# Designing an antibody Fv against a BrnT family toxin

The target is a BrnT family toxin from Alphaproteobacteria, and the sequence used may be just one domain of it. The binding site spans a strand surface, an adjoining loop and parts of the surrounding helices.

Target sequence: MKIEYDEAKRLKILKERGLDLRESTEVLAGVYAEIEDARKDYGEARYRVWGFLRGRRVMLVWTPRGNAHRIITMRYAHEQEHEAIFRTLD

Starting heavy-chain and light-chain variable domains: VH: EVQLQQSGAELVRAGSSVKMSCKASGYTFTKFSMNWVKQRPGQGLEWIGYINAKNGEAKYNEKFKGKTTLTVDKSSSTAYMQLRSLTSEDSAVYFCARPGDDGDSGAFKYWGQGTTLTVSS VL: DIQMTQTTSSLSASLGDRVTISCRASQDIIIFLNWYQQKPDGTVSLLIYYALSLASGVPSRFSGSGSGTDYSLTISNLEQEDIATYFCQQDLKLPLTFGGGTKLEIK

Co-folded model of the target and the binder:
């Protein structure tokens, strides 16, 4: 899987949250739920992913760039987010 | 610092048109859509629509199609909303608003101060 | 369209009280629920997104809960500056829709 990201933003998120956007490949290789953002108010498709990194609940946002996933952001997520989102997979 | 500065209050006659503005500063205007929200006196909020500031394409709440036209001027970082065939039902405060930067949530993080429109007979 | 309902249009409480404001969606909005505060001067600001998450700079006495169709905003230890009208809003589907608002007054 190919990923890309803004390096300055990767460093900021790593410093502020302790999450490295490079590790998004592990999140996308595991169990996750994904919802496409239907609003298109950024002029591009955006996908919101609730998954796991090292056993911790995370949420990330990505957008397509050819065959790559451009990772916009990643944060820790509340348990209730995952419960609600994963319920939609039924 | 992101700021959305809206044009001043308007008093207009029924049947006419009005065009109000929302000038953006503190960010790259073309990176985010601009949303518009209506609030009638003593009532809740209604989403009117958004306009893509890069390409000028708008998406409207069906209730406001035919009433409203959204436009942008990229050179002045300004979004406009025009209301036509004004009636007393159009008397309201109108806000511009945009989402936060990172695409995590579509919630409106930034709001203009509102423009009050009064439609007289 | 998804209808958002705040059945309580006005609420009075004392300083220091715990206040809960309810919001119901006409269909499942998963967790795509936002709360806004409008001060008496008309200023609107974001309080809560994803039903649970505090926006930057929002005091910790505000909290959100819920999923699916039923949501709540709670203010613990009510302060004078919390005099405002509170709106819920769904952003799962267009058109974006707001609740009718709950006006909070201090008695």
């Amino acid at each position: 899987m190919k990923i890309e990201y803004d390096e300055a933003k990767r460093l900021k998120i790593l410093k502020e949250r302790g999450l490295d956007l490079r590790e998004s490949t592990e999140v996308l290789a595991g169990v996750y739920a994904e919802i496409e953002d239907a609003r298109k108010d950024y002029g591009e498709a955006r996908y919101r992913v609730w998954g796991f990194l090292r056993g911790r609940r995370v949420m990330l946002v990505w957008t397509p760039r050819g065959n790559a996933h451009r990772i916009i952001t990643m944060r820790y997520a509340h348990e209730q987010e995952h419960e609600a989102i994963f319920r939609t997979l039924d | 610092e992101v700021q959305l500065q809206q044009s001043g209050a308007e008093l207009v006659r029924a049947g006419s048109s009005v065009k109000m503005s929302c000038k953006a500063s503190g960010y790259t205007f073309t990176k985010f859509s601009m949303n518009w929200v209506k609030q009638r006196p003593g009532q809740g909020l209604e989403w009117i629509g958004y306009i893509n500031a890069k390409n000028g394409e708008a998406k409207y709440n069906e209730k406001f199609k035919g009433k409203t036209t959204l436009t942008v001027d990229k050179s002045s970082s300004t979004a406009y909303m025009q209301l036509r065939s004004l009636t007393s039902e159009d008397s309201a405060v109108y806000f511009c608003a945009r989402p936060g930067d990172d695409g995590d949530s579509g919630a409106f993080k930034y709001w203009g101060q509102g423009t009050t429109l009064t439609v007289s007979s | 369209d998804i209808q958002m309902t705040q059945t309580t249009s006005s609420l009075s409480a004392s300083l220091g009280d715990r206040v809960t404001i309810s919001c119901r969606a006409s269909q499942d909005i998963i967790i795509f629920l936002n709360w806004y505060q409008q001060k008496p001067d008309g200023t609107v600001s974001l309080l809560i997104y994803y039903a649970l998450s505090l926006a930057s700079g929002v005091p910790s006495r505000f909290s959100g809960s819920g999923s699916g169709t039923d949501y709540s905003l709670t203010i613990s230890n009510l302060e004078q500056e919390d005099i405002a009208t509170y709106f819920c809003q769904q952003d799962l589907k267009l058109p974006l829709t707001f609740g009718g608002g709950t006006k909070l007054e201090i008695k």

All structures and outcomes here are computed predictions, not experimental measurements. Numbering runs sequentially along each chain rather than following an antibody scheme. Binder residues are marked heavy-chain or light-chain, and all other residues belong to the target. Each step compares one substitution with the working design, the best one up to that point.

## The heavy-chain CDR-H1 and the light-chain aromatic surface

Heavy-chain Ser33Thr: keep or toss? Either, as predicted binding is unaffected. The serine, in CDR-H1, lies against the target's Asp41 and hydrogen-bonds to its backbone. Threonine reproduces these contacts, apparently because it keeps the hydroxyl and its extra methyl group fits without adding anything. The working design retains serine.

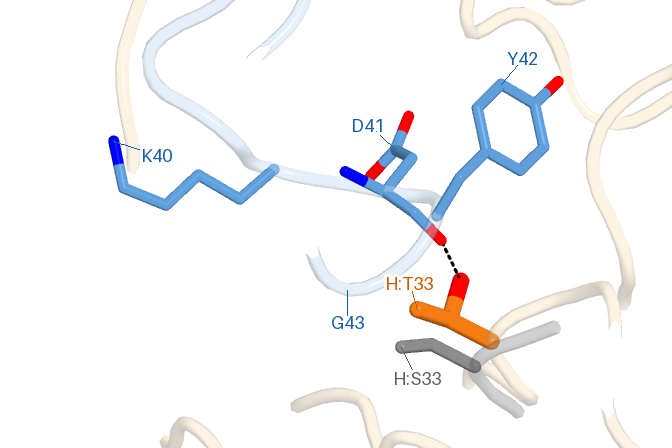
Heavy-chain Ser33Thr beside target Lys40, Asp41, Tyr42 and Gly43, with the old side chain gray, the new one orange and target residues blue, as in every close-up. In every panel, a dashed line is a polar contact in that particular model; only those that persist from model to model count as bonds in the text.

Is light-chain Tyr50Asp worth making? Probably not, since binding is predicted to fall. This CDR-L2 tyrosine rests against the target's Trp50 and Met59. Aspartate gives up that packing for salt bridges with Arg48 and Arg75, while heavy-chain Asp104 loses its own hold on Arg75. The new charge pairing seems to come partly at a neighbor's expense, and to be poor compensation for an aromatic ring on a hydrophobic patch. Tyrosine stays.

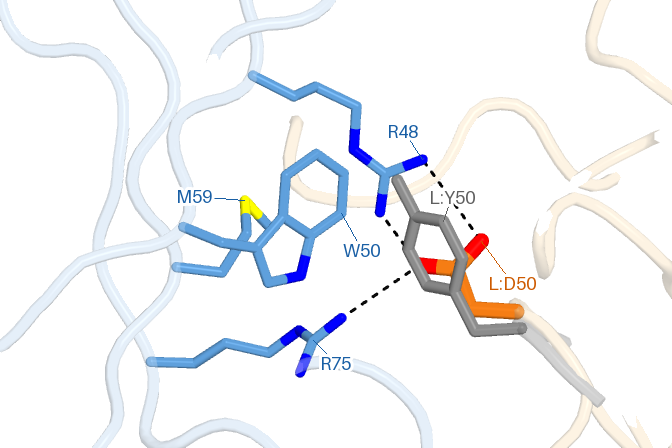
Light-chain Tyr50Asp with target Arg48, Trp50, Met59 and Arg75.

What is the expected effect of heavy-chain Asn35Phe? Binding is likely impaired relative to the working design. The asparagine, in CDR-H1, only grazes Arg39 and Asp41, and phenylalanine does no more than brush Arg39. Nearby, heavy-chain Ser33 loses part of its contact with Asp41, and heavy-chain Gly100 loses its hydrogen bond to Tyr42. A bulky nonpolar ring probably disturbs this charged loop while offering it little, and the substitution is dropped.

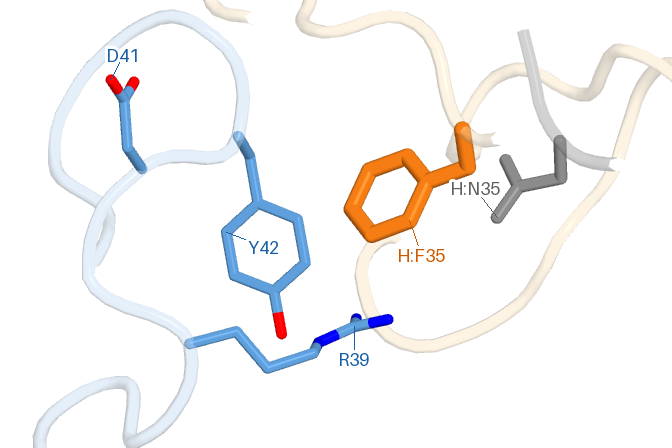
Heavy-chain Asn35Phe near target Arg39, Asp41 and Tyr42.

Should light-chain Leu52Asp be avoided? Yes, predicted binding drops sharply. The CDR-L2 leucine nestles against His78 and Gln80, whereas aspartate keeps only a hydrogen bond to His78. Across the interface, heavy-chain contacts with Asp41 and Tyr42 also disappear. Aspartate is costly to strip of water and lacks leucine's nonpolar surface, which may explain why one polar contact cannot replace the packing.

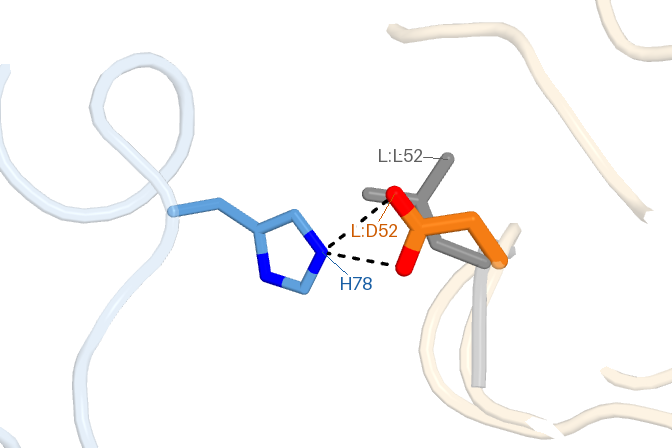
Light-chain Leu52Asp beside target His78, with the old binder superimposed on the new pose.

Would the light-chain Phe32Met variant bind less well than the working design? Yes, it is predicted to. In CDR-L1, phenylalanine fits against Ile35, Trp50 and Ile85. Methionine still reaches Trp50 and picks up Arg48, but leaves both isoleucines. Other contacts shift too: light-chain Asp91 pairs with Arg48, and heavy-chain Asp104 lets go of Arg75. A broad, rigid ring seems to cover this patch better than a flexible chain, so phenylalanine remains.

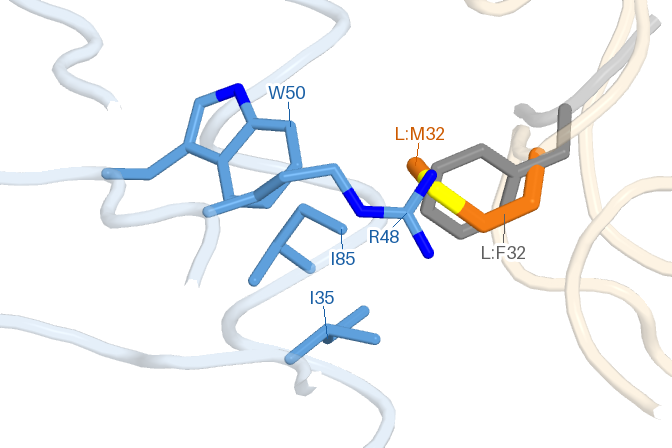
Light-chain Phe32Met among target Ile35, Arg48, Trp50 and Ile85.

Is light-chain Ser53Arg tolerated without loss of affinity? Yes, and predicted affinity even improves. The CDR-L2 serine makes only slight contact with His78 and Glu81. Arginine is long enough to form a salt bridge with Glu81 and lie along Arg75. That brings like charges close together, and some heavy-chain contacts with Asp41 and Tyr42 are lost, but the new pairing and packing appear to outweigh these costs. Light-chain Arg53 joins the working design.

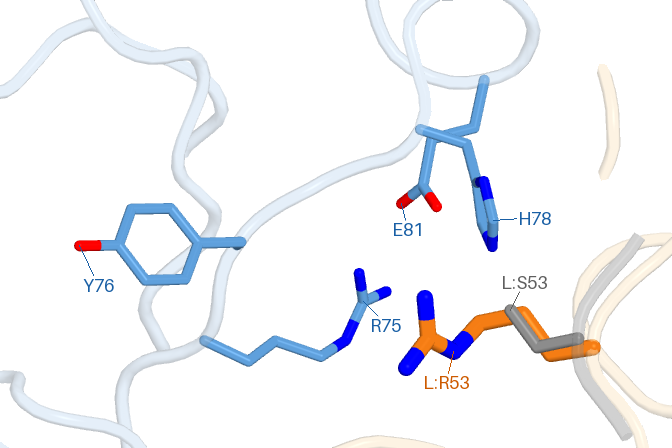
Light-chain Ser53Arg with target Arg75, Tyr76, His78 and Glu81.

## Around the target's Arg39 loop

Light-chain Leu94Arg: keep or toss? Toss, because modelled binding worsens. The CDR-L3 leucine sits at the edge of contact with Ala38 and Arg39. Arginine hydrogen-bonds to the Ala38 backbone, and light-chain Asp91 gains a salt bridge with Arg39. However, heavy-chain Asp102 no longer leans on Thr73, and light-chain Tyr50 loses a hydrogen bond to Arg48. Positive charge may be unwelcome so near Arg39, though these mixed changes do not settle the cause.

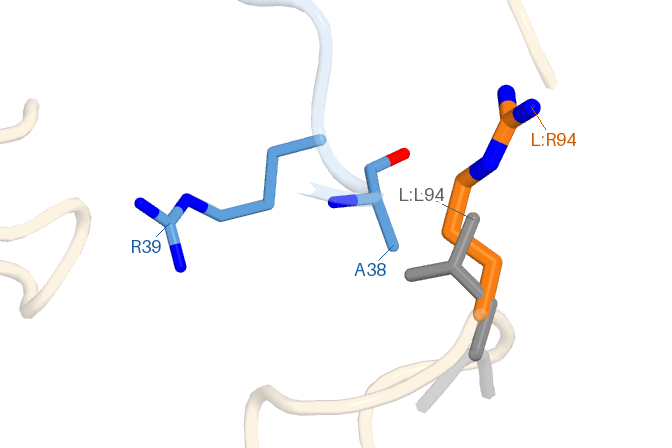
Light-chain Leu94Arg next to target Ala38 and Arg39.

Is heavy-chain Gly106Asn worth making? Probably, yes, as a gain in binding is predicted. This CDR-H3 glycine can offer only a backbone hydrogen bond to Arg39. Asparagine preserves that bond, settles against Arg39 and adds a hydrogen bond to Asp37. Its amide can both donate and accept hydrogen bonds, which plausibly suits a loop carrying both kinds of charge. Heavy-chain Asn106 is carried forward.

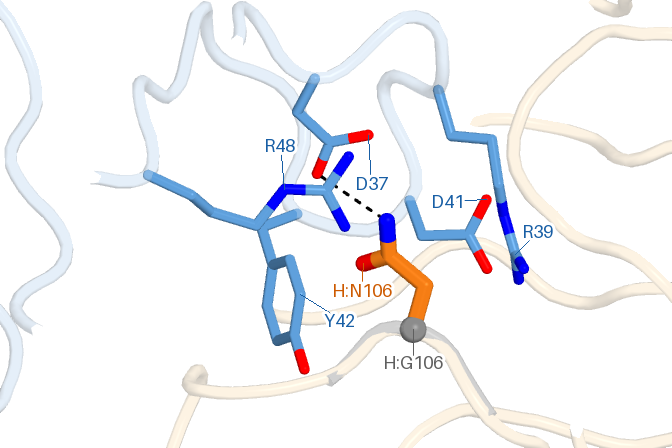
Heavy-chain Gly106Asn with target Asp37, Arg39, Asp41, Tyr42 and Arg48.

What is the expected effect of heavy-chain Asn35Asp? Binding is likely improved over the working design. Where asparagine only skims Arg39 and Asp41, the similarly sized aspartate forms a salt bridge with Arg39. The surroundings adjust: heavy-chain Lys31 and Phe32 make backbone hydrogen bonds to Tyr42, while heavy-chain Asn106 gives up its backbone bond to Arg39. Taken with the phenylalanine result, this suggests the position calls for complementary charge rather than bulk. Heavy-chain Asp35 enters the working design.

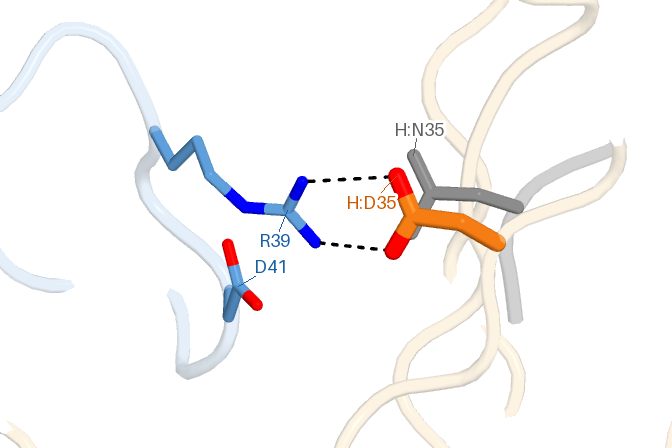
Heavy-chain Asn35Asp facing target Arg39 and Asp41.

## The flanks of the site

Should light-chain Ile31Asn be avoided? Yes, predicted binding falls steeply. The CDR-L1 isoleucine presses against Glu81 in the target's helix, while asparagine has only marginal contact with Gln80 and Ala84. Light-chain Ile30 loses Ala84, and more distant heavy-chain contacts with Asp41 and Thr73 go as well. The branched nonpolar side chain may help seat the whole loop against the helix. Even beside a glutamate, a polar replacement need not find a partner.

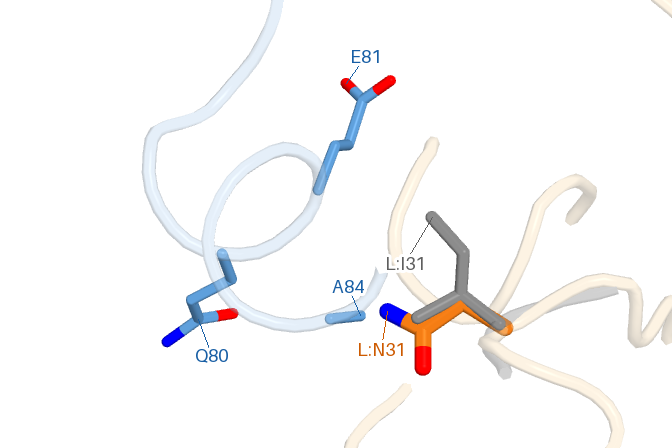
Light-chain Ile31Asn beside target Gln80, Glu81 and Ala84.

Would the heavy-chain Lys31Ser variant bind less well than the working design? No, it is expected to bind about as well. This CDR-H1 residue hydrogen-bonds to Tyr42 through its backbone, which serine does equally. The lysine's length and charge seem to contribute little, and the working design is left unchanged.

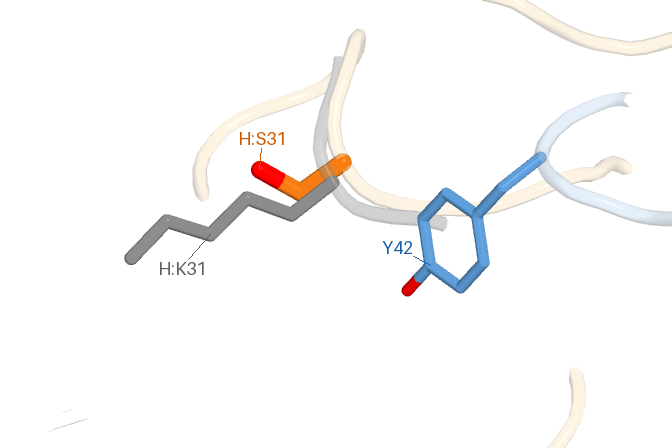
Heavy-chain Lys31Ser beside target Tyr42.

Is light-chain Leu94Ala tolerated without loss of affinity? No, affinity is lost in the prediction. In the current working design, the leucine rests on Ala38. Alanine makes no stable contact with the target, and heavy-chain Tyr50 loses its hydrogen bond to the Lys40 backbone. Since both alanine and arginine fare worse, this spot appears to prefer a nonpolar side chain long enough to reach the loop. Leucine stays.

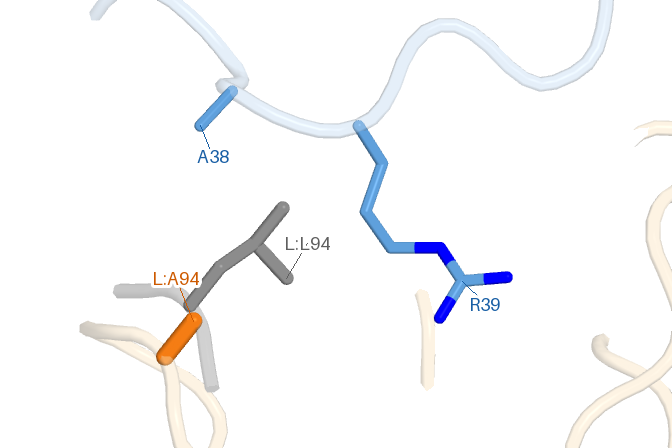
Light-chain Leu94Ala near target Ala38 and Arg39.

## The CDR-H3 loop and light-chain contacts

Heavy-chain Asn106Leu: keep or toss? Toss, since computed binding worsens. By this step the asparagine hydrogen-bonds to Asp37 and Arg48 and lies against Arg39. Leucine, of similar size, retains the Arg39 contact but cannot make those bonds, and heavy-chain Asp104 loses its packing with Arg75. Asparagine's advantage over both glycine and leucine therefore probably lies in its polar amide.

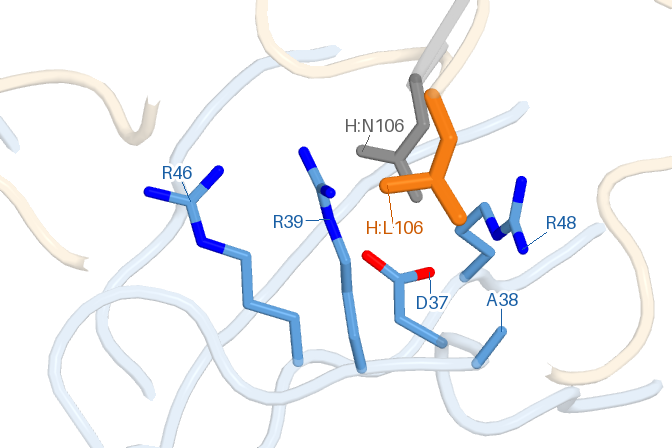
Heavy-chain Asn106Leu with target Asp37, Ala38, Arg39, Arg46 and Arg48.

Is heavy-chain Asp102Val worth making? Probably not, as weaker binding is predicted. This CDR-H3 aspartate forms salt bridges with Lys9 and Arg17, hydrogen-bonds to Lys9 through its backbone, and both bonds to and sits against Thr73. Valine manages only glancing contact with Lys9, Arg46 and Ile72. Removing the carboxylate seems to unhook the loop from a basic patch, so aspartate is retained.

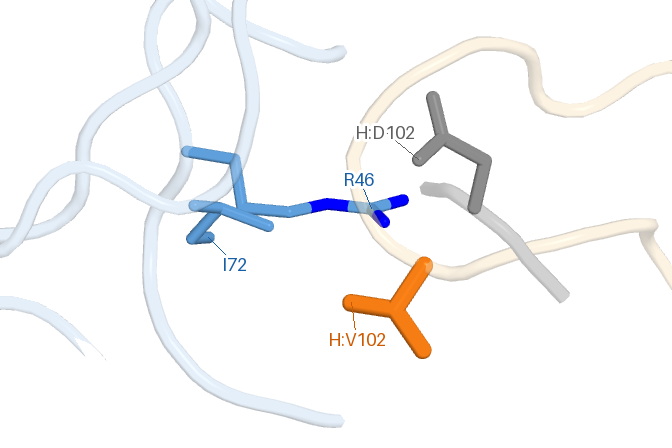
Heavy-chain Asp102Val near target Arg46 and Ile72, with the old binder superimposed on the new pose.

What is the expected effect of heavy-chain Phe108Trp? Binding is likely comparable to that of the working design. Both aromatic residues, at the base of CDR-H3, only just reach Arg39. The larger ring appears to be accommodated without gaining any useful contact, and phenylalanine stays.

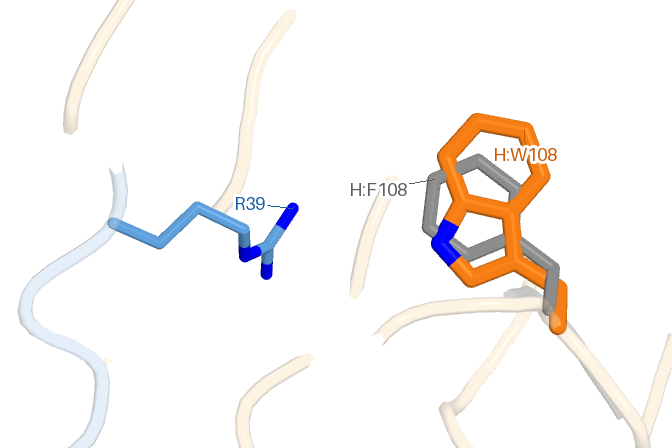
Heavy-chain Phe108Trp near target Arg39.

Should light-chain Leu92Phe be avoided? Not necessarily, as it is predicted to be neutral. Leucine and phenylalanine alike make only faint contact with Ile35 and Ala38 from this CDR-L3 position. Extra hydrophobic bulk presumably helps only where it meets the target closely. The working design keeps leucine.

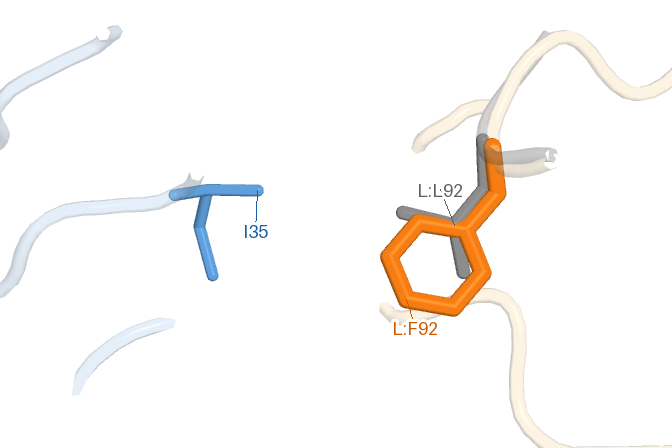
Light-chain Leu92Phe near target Ile35.

Would the light-chain Ile30Val variant bind less well than the working design? No, the prediction is about the same. The CDR-L1 isoleucine covers Ala84, Ile85 and Thr88 on the helix, and valine meets the same residues, while light-chain Leu52 picks up Glu81. A slightly smaller branched side chain seems sufficient here, but brings no advantage, so isoleucine remains.

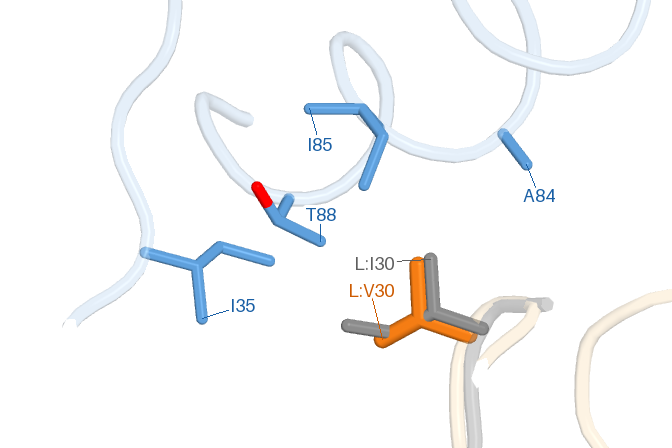
Light-chain Ile30Val with target Ile35, Ala84, Ile85 and Thr88.

Is heavy-chain Asp102Leu tolerated without loss of affinity? No, predicted affinity declines. Leucine makes backbone hydrogen bonds to Lys9 and Thr73, so it stays better connected than valine does, yet it too forfeits the salt bridges with Lys9 and Arg17. That shared loss points to negative charge as the feature that matters, and the substitution is set aside.

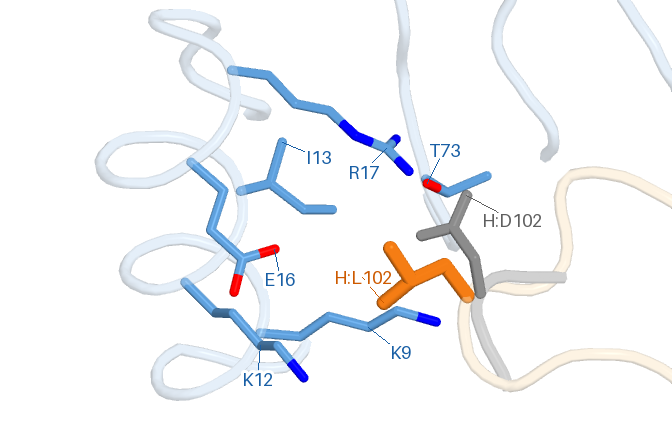
Heavy-chain Asp102Leu with target Lys9, Lys12, Ile13, Glu16, Arg17 and Thr73.

## What this target wants from a binder

The best design overall carries light-chain Ser53Arg + heavy-chain Gly106Asn + heavy-chain Asn35Asp. It is predicted to bind far better than the starting design, and its interface is modelled with confidence.

Final sequences: VH: EVQLQQSGAELVRAGSSVKMSCKASGYTFTKFSMDWVKQRPGQGLEWIGYINAKNGEAKYNEKFKGKTTLTVDKSSSTAYMQLRSLTSEDSAVYFCARPGDDGDSNAFKYWGQGTTLTVSS VL: DIQMTQTTSSLSASLGDRVTISCRASQDIIIFLNWYQQKPDGTVSLLIYYALRLASGVPSRFSGSGSGTDYSLTISNLEQEDIATYFCQQDLKLPLTFGGGTKLEIK

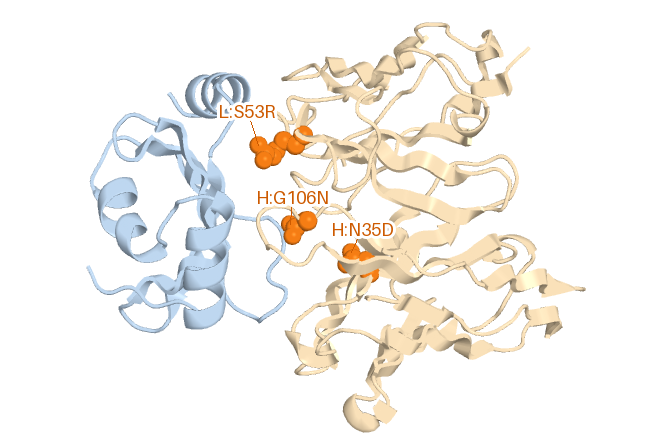
The whole final complex, with the target pale blue, the binder pale orange and the side chains that differ from the start shown as orange spheres.

On the heavy-chain side, the predictions favor short acidic and polar side chains matched to the target's charges. Heavy-chain Asp35 pairs with Arg39, heavy-chain Asp102 with Lys9 and Arg17, and heavy-chain Asn106 hydrogen-bonds to Asp37 and Arg48. Heavy-chain Asp104 also pairs with Arg75, although no step tests it directly.

On the light-chain side, they mostly favor close nonpolar packing: aromatic rings at light-chain positions 32 and 50 around the target's Trp50, isoleucine or valine at 30 and isoleucine at 31 against the helix, leucine at 52 by His78 and Gln80, and leucine at 94 by Ala38. Light-chain Arg53 adds a long basic side chain that reaches Glu81. Heavy-chain positions 31, 33 and 108 and light-chain position 92 accept the alternatives tried, with no predicted gain.

The predictions argue against nonpolar residues at heavy-chain positions 35, 102 and 106, and against trading light-chain packing for polar groups, above all at 31 and 52. A new salt bridge is favored where it adds to a lightly used position, but not where it displaces a well-fitted ring.